Substitutions in a minibinder against an SsgA family regulator

The target was an SsgA family sporulation/cell division regulator from Streptomyces.

Target sequence: MNACRRAGRSERMVPGCDAFDTHDEGGSDRTGDRGREADGAGGATGRRGRVTSRTMVCLVGEDGYLRVGTRFRYDSADPYAVSVVFNVDTATPNKWEFARELLAAGRQELSGTGDVQIWPSEILGSTVVFISVRSGTEVEVVAACATVIDTFLERTHQLVPPGEEKQHLDIEDIVCRLLDQSA

Starting binder sequence: PSLDEYKQMVFDRLKEIADEGNEEALEDSYNYVQRFHAVAEKPDEIQMFQDLLDYLNILLAEVRAANQ

Modelled complex:
């Protein structure tokens, strides 16, 4: 997992970032990926699909917080991993991939022994999930709303239940994905 | 197609990606294959994934040198 690169965006928190409501800027509607879409036909486990969640997270800095647009994604064709793209709508997005199990464990207690560590905390009475990413000697910490993390994980668990990831390991699918890799 | 045929198809595709100088796509492919290599149980699949990782290491070394 050390192939990820830190984005070069160094803007500090604008005034009032932590004065924004901590309510779900990214989790609300409009075309609402509100946790219902993963409920397809209710078929057997092993359904194919993708879960996407967009939210604002707070990048922790010495001068306060910077709100960054962030996308969480899970694909059943890569059933052990989640991906997170910080600064997703910018010229310098910063992608990280790590175990789904790490996100789930980090939701409960400090977890992770490598470049990604995840732990829950509380800010102003609200539960948040901190995600720390290390690139060389540089460490960045973001805070995400715990309910967004919970909703995202629940949708991934409905798509591929924990412990059933092997059922999505199909050589033909793996080969097809490798053949479709964009230049 | 057999596993050997699948492996050769992927080798050819990875070589095309390397010829385009696309280091990021090779790294993404490496990380993807590594996840399945880590959990594979059938011996022929384990060997296929290992062969893919070995080739990817060669291609990555070449592309990284060329991109300097």
């Amino acid at each position: 997992m050390n192939a990820c690169r830190r984005a070069g965006r160094s803007e500090r928190m604008v005034p009032g970032c932590d004065a924004f409501d901590t309510h779900d800027e990214g989790g609300s509607d409009r075309t609402g990926d509100r946790g219902r879409e993963a409920d397809g036909a209710g078929g057997a486990t092993g359904r194919r699909g993708r879960v996407t969640s967009r939210t604002m997270v707070c990048l922790v800095g010495e001068d306060g917080y910077l709100r960054v647009g962030t996308r969480f994604r899970y694909d059943s064709a890569d059933p052990y991993a989640v991906s997170v793209v910080f600064n997703v709508d910018t010229a310098t997005p910063n992608k990280w991939e790590f175990a789904r199990e790490l996100l789930a464990a980090g939701r409960q207690e400090l977890s992770g022994t490598g470049d990604v560590q995840i732990w829950p905390s509380e800010i102003l009475g609200s539960t948040v999930v901190f995600i720390s990413v290390r690139s060389g000697t540089e460490v960045e910490v973001v805070a995400a709303c715990a309910t967004v993390i919970d909703t995202f994980l629940e949708r991934t668990h409905q798509l591929v239940p924990p412990g059933e990831e092997k059922q999505h390991l199909d050589i033909e699918d793996i080969v097809c994905r490798l053949l479709d890799q964009s230049a | 197609p057999s596993l050997d045929e699948y492996k050769q198809m992927v080798f050819d595709r990875l070589k095309e990606i390397a010829d385009e100088g696309n280091e990021e796509a090779l790294e993404d492919s490496y990380n993807y294959v590594q996840r399945f290599h880590a959990v594979a149980e059938k011996p022929d699949e384990i060997q296929m994934f290992q062969d893919l990782l070995d080739y990817l290491n060669i291609l990555l070394a070449e592309v990284r040198a060329a991109n300097q």

All structures and outcomes here were inferred by computation, and none was measured.

1. The first candidate, S29L/R35Y/E45A, gave a large predicted loss. In the starting binder, Ser29 hydrogen-bonded to target Gln181, Arg35 formed salt bridges with target Asp78 and Glu97, and Glu45 lay against target Ile171. The variant could not be placed reliably. Tyrosine cannot replace arginine's positive charge, a plausible cause, though no substitution was isolated. The starting design remained the reference.

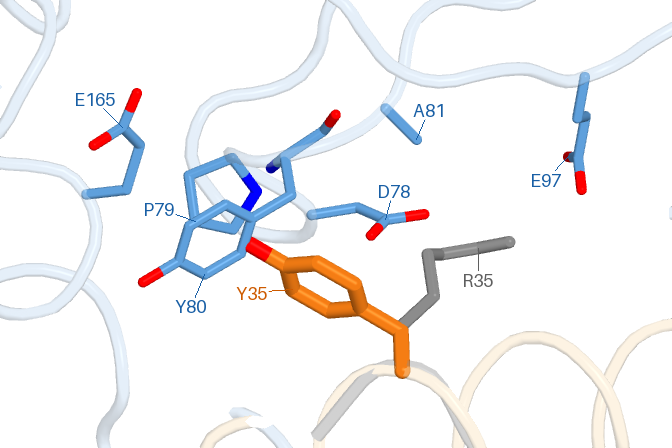
R35Y, overlaid on the earlier pose near target Asp78 and Glu97, with the old side chain gray, the new one orange and target residues blue. Dashes in these pictures mark polar contacts in a single prediction; the discussion ignores those that don't recur across predictions.

2. With A25Q/E41D/F49S, predicted affinity rose. Binder Gln25 reached target Gln181, which alanine had only grazed, and the shorter Asp41 kept the salt bridge to target Lys166. Binder Ser49 gave up phenylalanine's packing against target Ile171 and Ile174, so the contacts did not clearly explain the gain. All three substitutions entered the new reference.

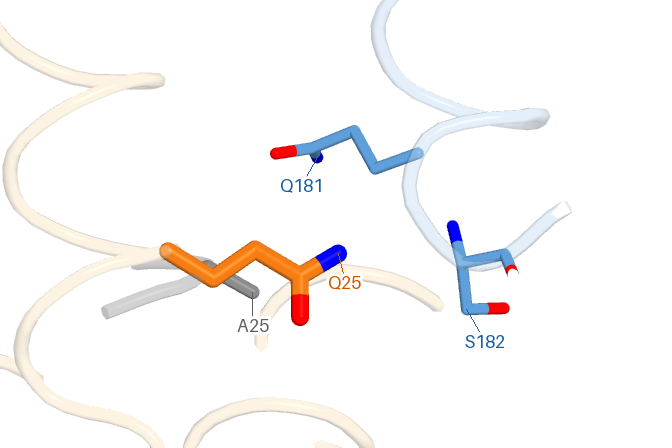
A25Q beside target Gln181 and Ser182.

3. S29R/V33E was predicted to be severely damaging and was discarded. Binder Ser29 had hydrogen-bonded to target Gln181, and Val33 had rested on target Leu178. No dependable complex emerged, but a bulky arginine and a carboxylate probably fitted poorly around that nonpolar leucine.

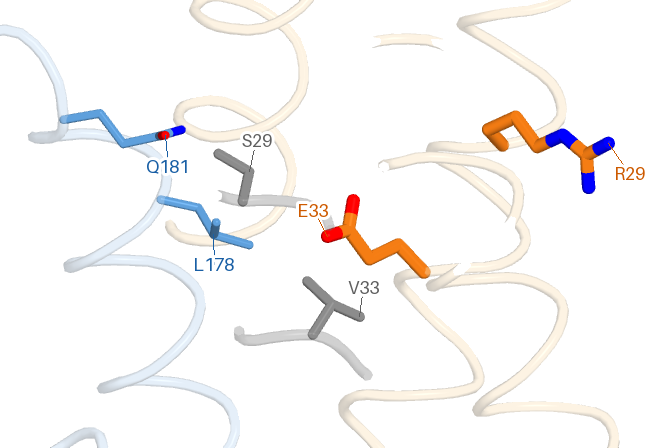
S29R/V33E, overlaid on the earlier pose, with target Leu178 and Gln181.

4. For R13F/V33I, predicted affinity fell sharply, and the reference stood. Binder Phe13 lay against target Leu178 and Leu179 but could not reproduce arginine's hydrogen bond to the Leu179 backbone. Binder Met9 and Val10 also lost touch with that residue. Since binder Ile33 kept valine's contact with target Leu178, R13F seemed the likelier cause.

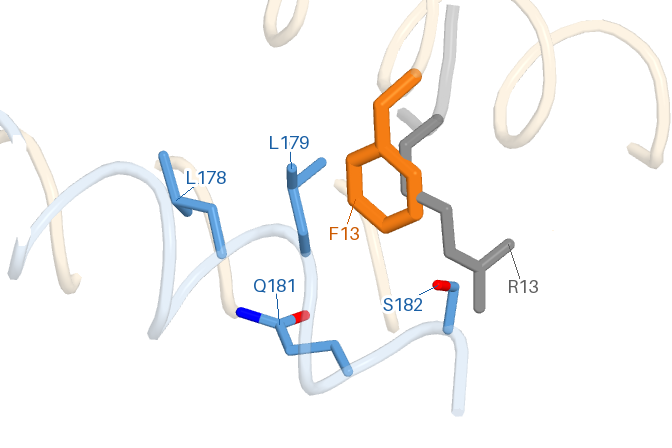
R13F with target Leu178, Leu179 and Gln181.

5. Y32F/E45Y brought a predicted gain and became the reference. Binder Phe32 lost tyrosine's hydrogen bond to the backbone of target Ala77 but stayed against Asp78, Ile174, Arg177 and Leu178, suggesting that the hydroxyl was dispensable. Binder Tyr45 met target Ile171 as glutamate had, and a ring may suit that nonpolar neighbor better than a charge. Either substitution could have been responsible.

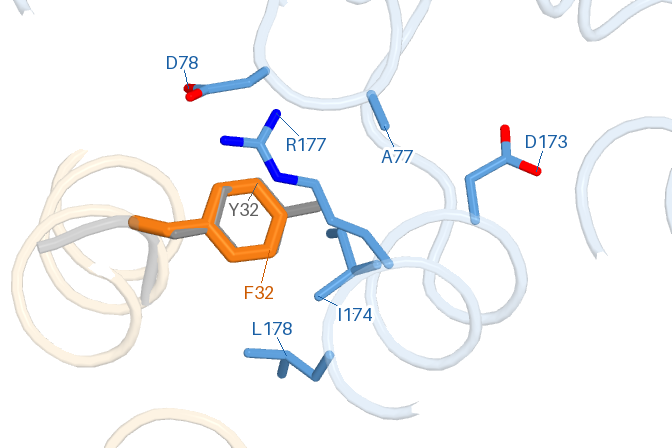
Y32F among target Ala77, Asp78, Ile174, Arg177 and Leu178.

6. L3M/F32Q was predicted to be tolerated, with no advantage over the reference, and was not kept. Binder Met3 touched target Ile171 just as leucine had. Binder Gln32 retained target Asp78, Ile174 and Arg177, although both it and Val33 lost target Leu178. New contacts, including those of binder Phe36 and Tyr45 with target Asp170, may have compensated.

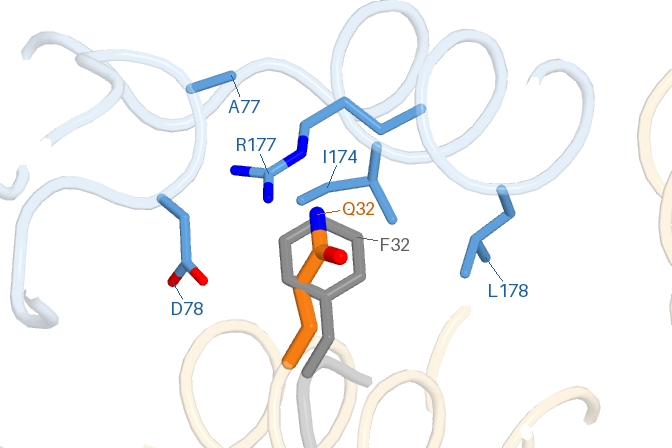
F32Q with target Asp78, Ile174, Arg177 and Leu178.

7. S29H/F32Y produced a predicted loss and was dropped. Binder Tyr32 recovered its hydrogen bond to the backbone of target Ala77. Binder His29, however, traded serine's hydrogen bond with target Gln181 for contact with Leu178, and binder Ile17 also lost Gln181. Position 29 may prefer a small residue, though the return to tyrosine could have contributed.

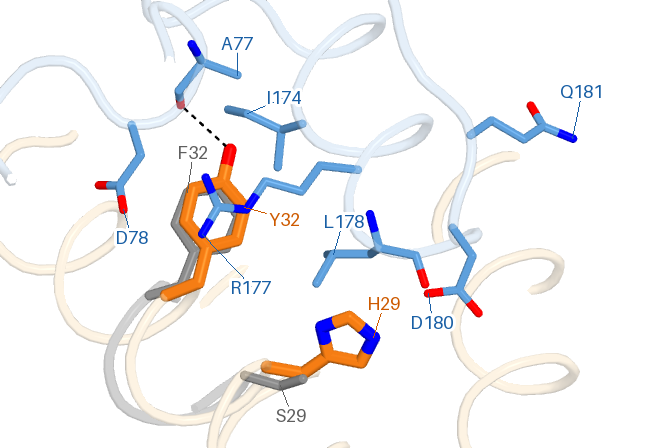
S29H/F32Y near target Ala77, Leu178 and Gln181.

8. Q25A/M48W was predicted to be advantageous. Where binder Met48 had reached only target Ile171, tryptophan spanned Ile171, Ile174 and Val175. Binder Gln25, which in this comparison hydrogen-bonded to the backbone of target Ser182, gave way to an alanine making little contact, and binder Ser29 lost its bond to target Gln181. Broader nonpolar burial plausibly outweighed these losses. Both substitutions were carried into the reference.

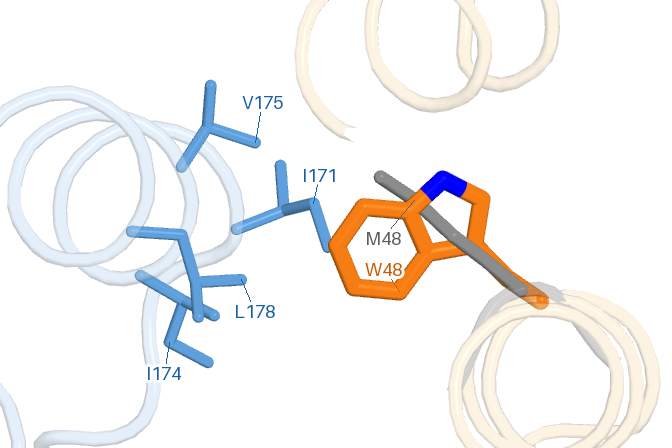
M48W with target Ile171, Ile174 and Val175.

9. Predicted affinity fell steeply with F32N/D41W, which was set aside. Binder Phe32 had nestled among target Ala77, Asp78, Ile174, Arg177 and Leu178, while Asp41 had paired with target Lys166. The variant's placement was uncertain. Because glutamine had been tolerated at position 32, polarity alone was an unlikely explanation; asparagine's shorter reach or the missing charge at 41 seemed more plausible.

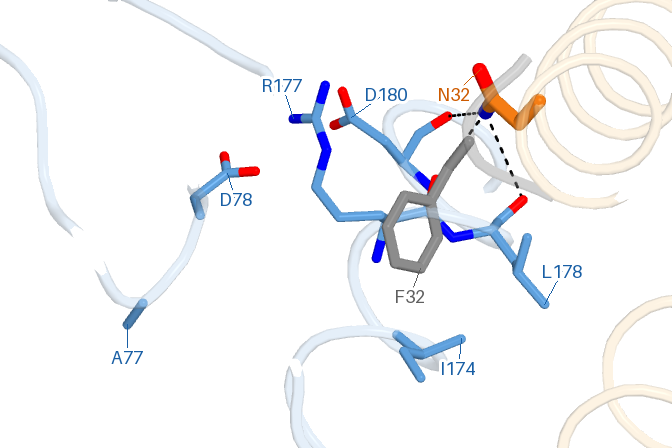
F32N with target Asp78, Ile174, Arg177 and Leu178.

10. Y6F/N22Q left predicted affinity about level, so the reference was retained. Binder Phe6 lost tyrosine's hydrogen bond to target Glu172, still leaned on Glu172 and Val175, and added Ile171. That hydrogen bond therefore appeared replaceable. Binder residue 22, in a loop, only brushed target Ser182 in either form.

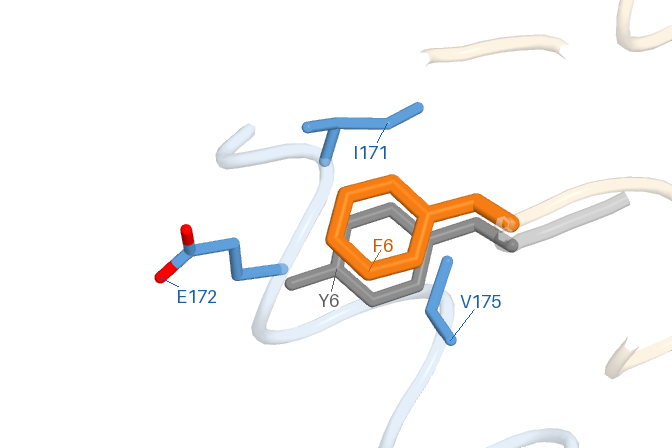
Y6F beside target Ile171, Glu172 and Val175.

11. A large predicted loss followed F36K/D41T, and neither substitution was kept. Binder Phe36 had covered target Leu169 and Ile174, a nonpolar surface ill suited to lysine's charge. Threonine could not replace the salt bridge from binder Asp41 to target Lys166. Without a trustworthy structure for the variant, both explanations remained inferences.

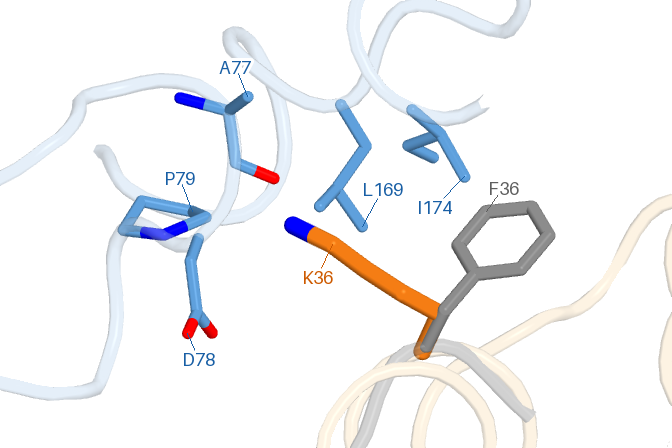
F36K, overlaid on the earlier pose, near target Leu169 and Ile174.

12. L3K/V39P was predicted to be highly damaging, leaving the reference in place. Binder Lys3 still touched target Ile171, but Pro39 lost valine's contact with target Tyr80 and its backbone hydrogen bond to Lys166. The salt bridge from binder Asp41 disappeared too. Proline lacks an amide hydrogen and constrains the backbone, so it may have distorted the end of the binder's second helix.

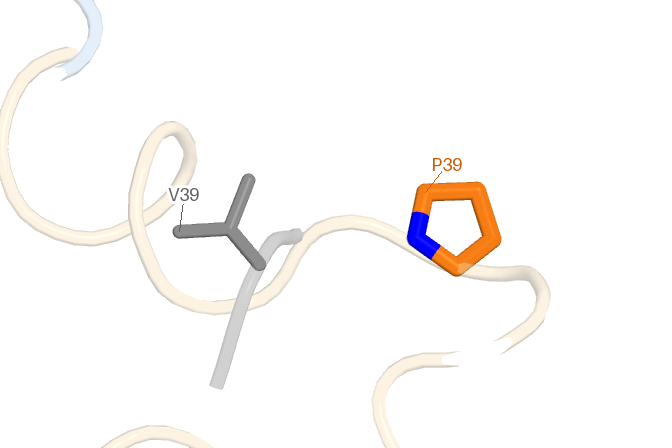
V39P, with the old binder overlaid on the new pose and no target residue near enough to draw.

13. A25P/V33I was predicted to be neutral and was not adopted. Binder residue 25 stayed at the fringe near target Gln181, Ile33 preserved the contact with target Leu178, and Ser29 regained its hydrogen bond to target Gln181. Tolerance of isoleucine here strengthened the suspicion that R13F had caused the fourth candidate's loss.

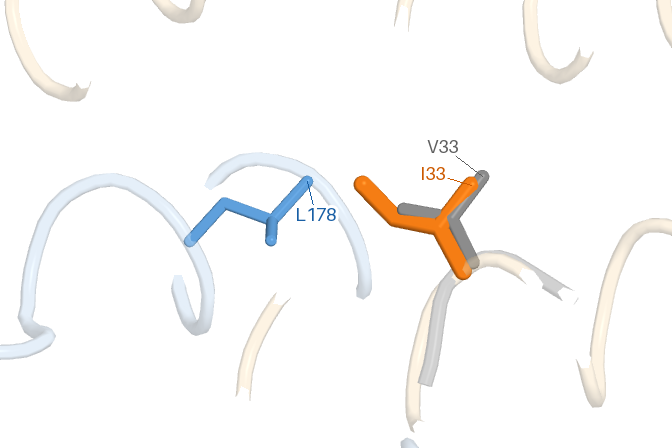
V33I next to target Leu178.

14. With V10T/D41N, predicted affinity fell far below that of the reference, which stood. Binder Thr10 kept valine's contacts with target Val175 and Leu178 but brought a hydroxyl into nonpolar surroundings. Binder Asn41, uncharged, no longer held target Lys166. Both substitutions roughly preserved shape, which pointed to polarity or charge as the cause.

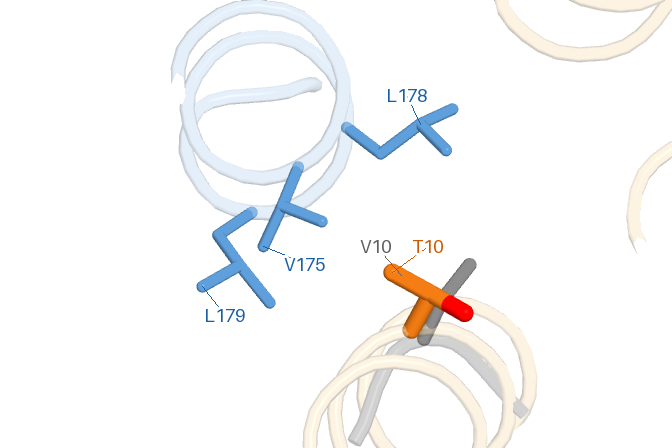
V10T with target Val175, Leu178 and Leu179.

15. M9L/R35E/V39A gave a heavy predicted loss and was rejected. Binder Met9 had rested on target Leu179, Val39 on target Tyr80, and Arg35 had bridged target Asp78 and Glu97. No reliable arrangement was found for the variant. Glutamate at 35 would be expected to repel both acids, although altered packing at the other positions may have contributed.

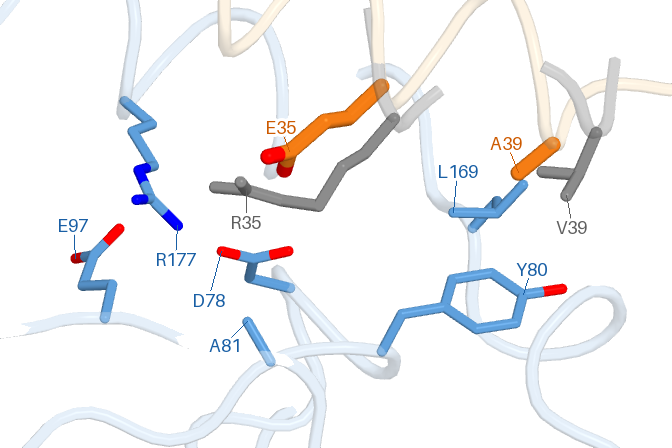
R35E/V39A with target Asp78, Tyr80 and Glu97.

16. F36I/D41K was predicted to be strongly damaging, and the reference was unchanged. Binder Ile36 kept target Ile174 but lost Leu169, which phenylalanine had reached. Binder Lys41 made no lasting contact, replacing the acidic partner of target Lys166 with a like charge. Reduced packing and the charge reversal could each have mattered.

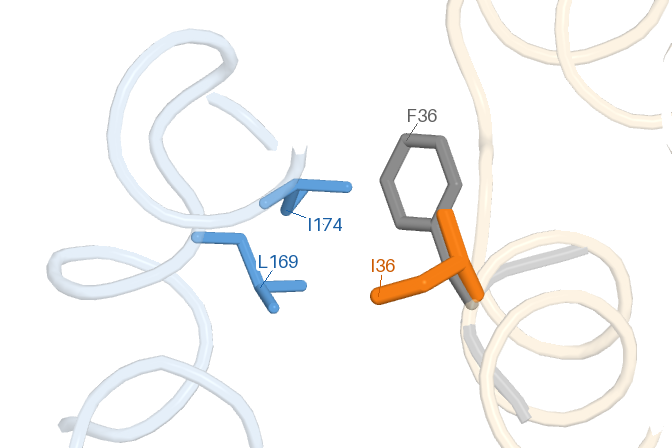
F36I, with the old binder overlaid on the new pose, beside target Leu169 and Ile174.

The best design was the eighth candidate, a large predicted gain over the start, with a confidently modelled interface. It carried Y32F/E41D/E45Y/M48W/F49S, position 25 having returned to alanine.

Final binder sequence: PSLDEYKQMVFDRLKEIADEGNEEALEDSYNFVQRFHAVADKPDYIQWSQDLLDYLNILLAEVRAANQ

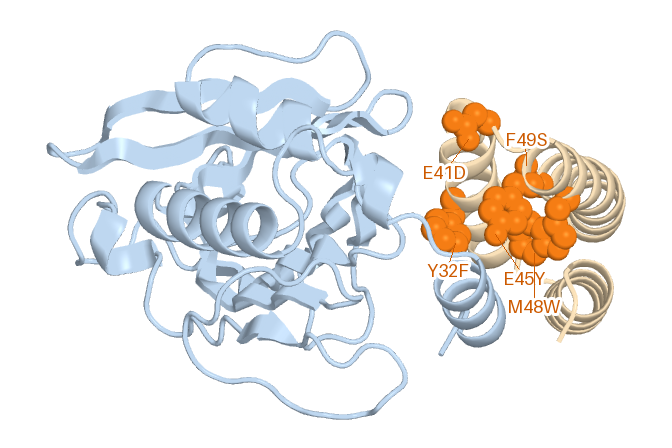
The final complex, with the target pale blue, the binder pale orange and side chains that differ from the start as orange spheres.

The predictions favored broad nonpolar coverage of target Leu169, Ile171, Ile174, Val175, Leu178 and Leu179. The binder supplied it through aliphatic residues at 9, 10 and 33 and aromatic ones at 6, 32, 36, 45 and 48. There was some latitude: phenylalanine served at 6, glutamine at 32 and isoleucine at 33.

Around that patch, they favored polar partners on the binder: Arg13 for the target backbone at Leu179 and Gln181, Arg35 for target Asp78 and Glu97, and an acid at 41 for target Lys166. Every candidate lacking that acid showed a large predicted loss. Since substitutions always came in groups, each preference remained an inference. With that caution, the predictions favored keeping those charges and avoiding bulk at binder position 29, a polar residue at 10, charge at 33 or 36, and proline at 39.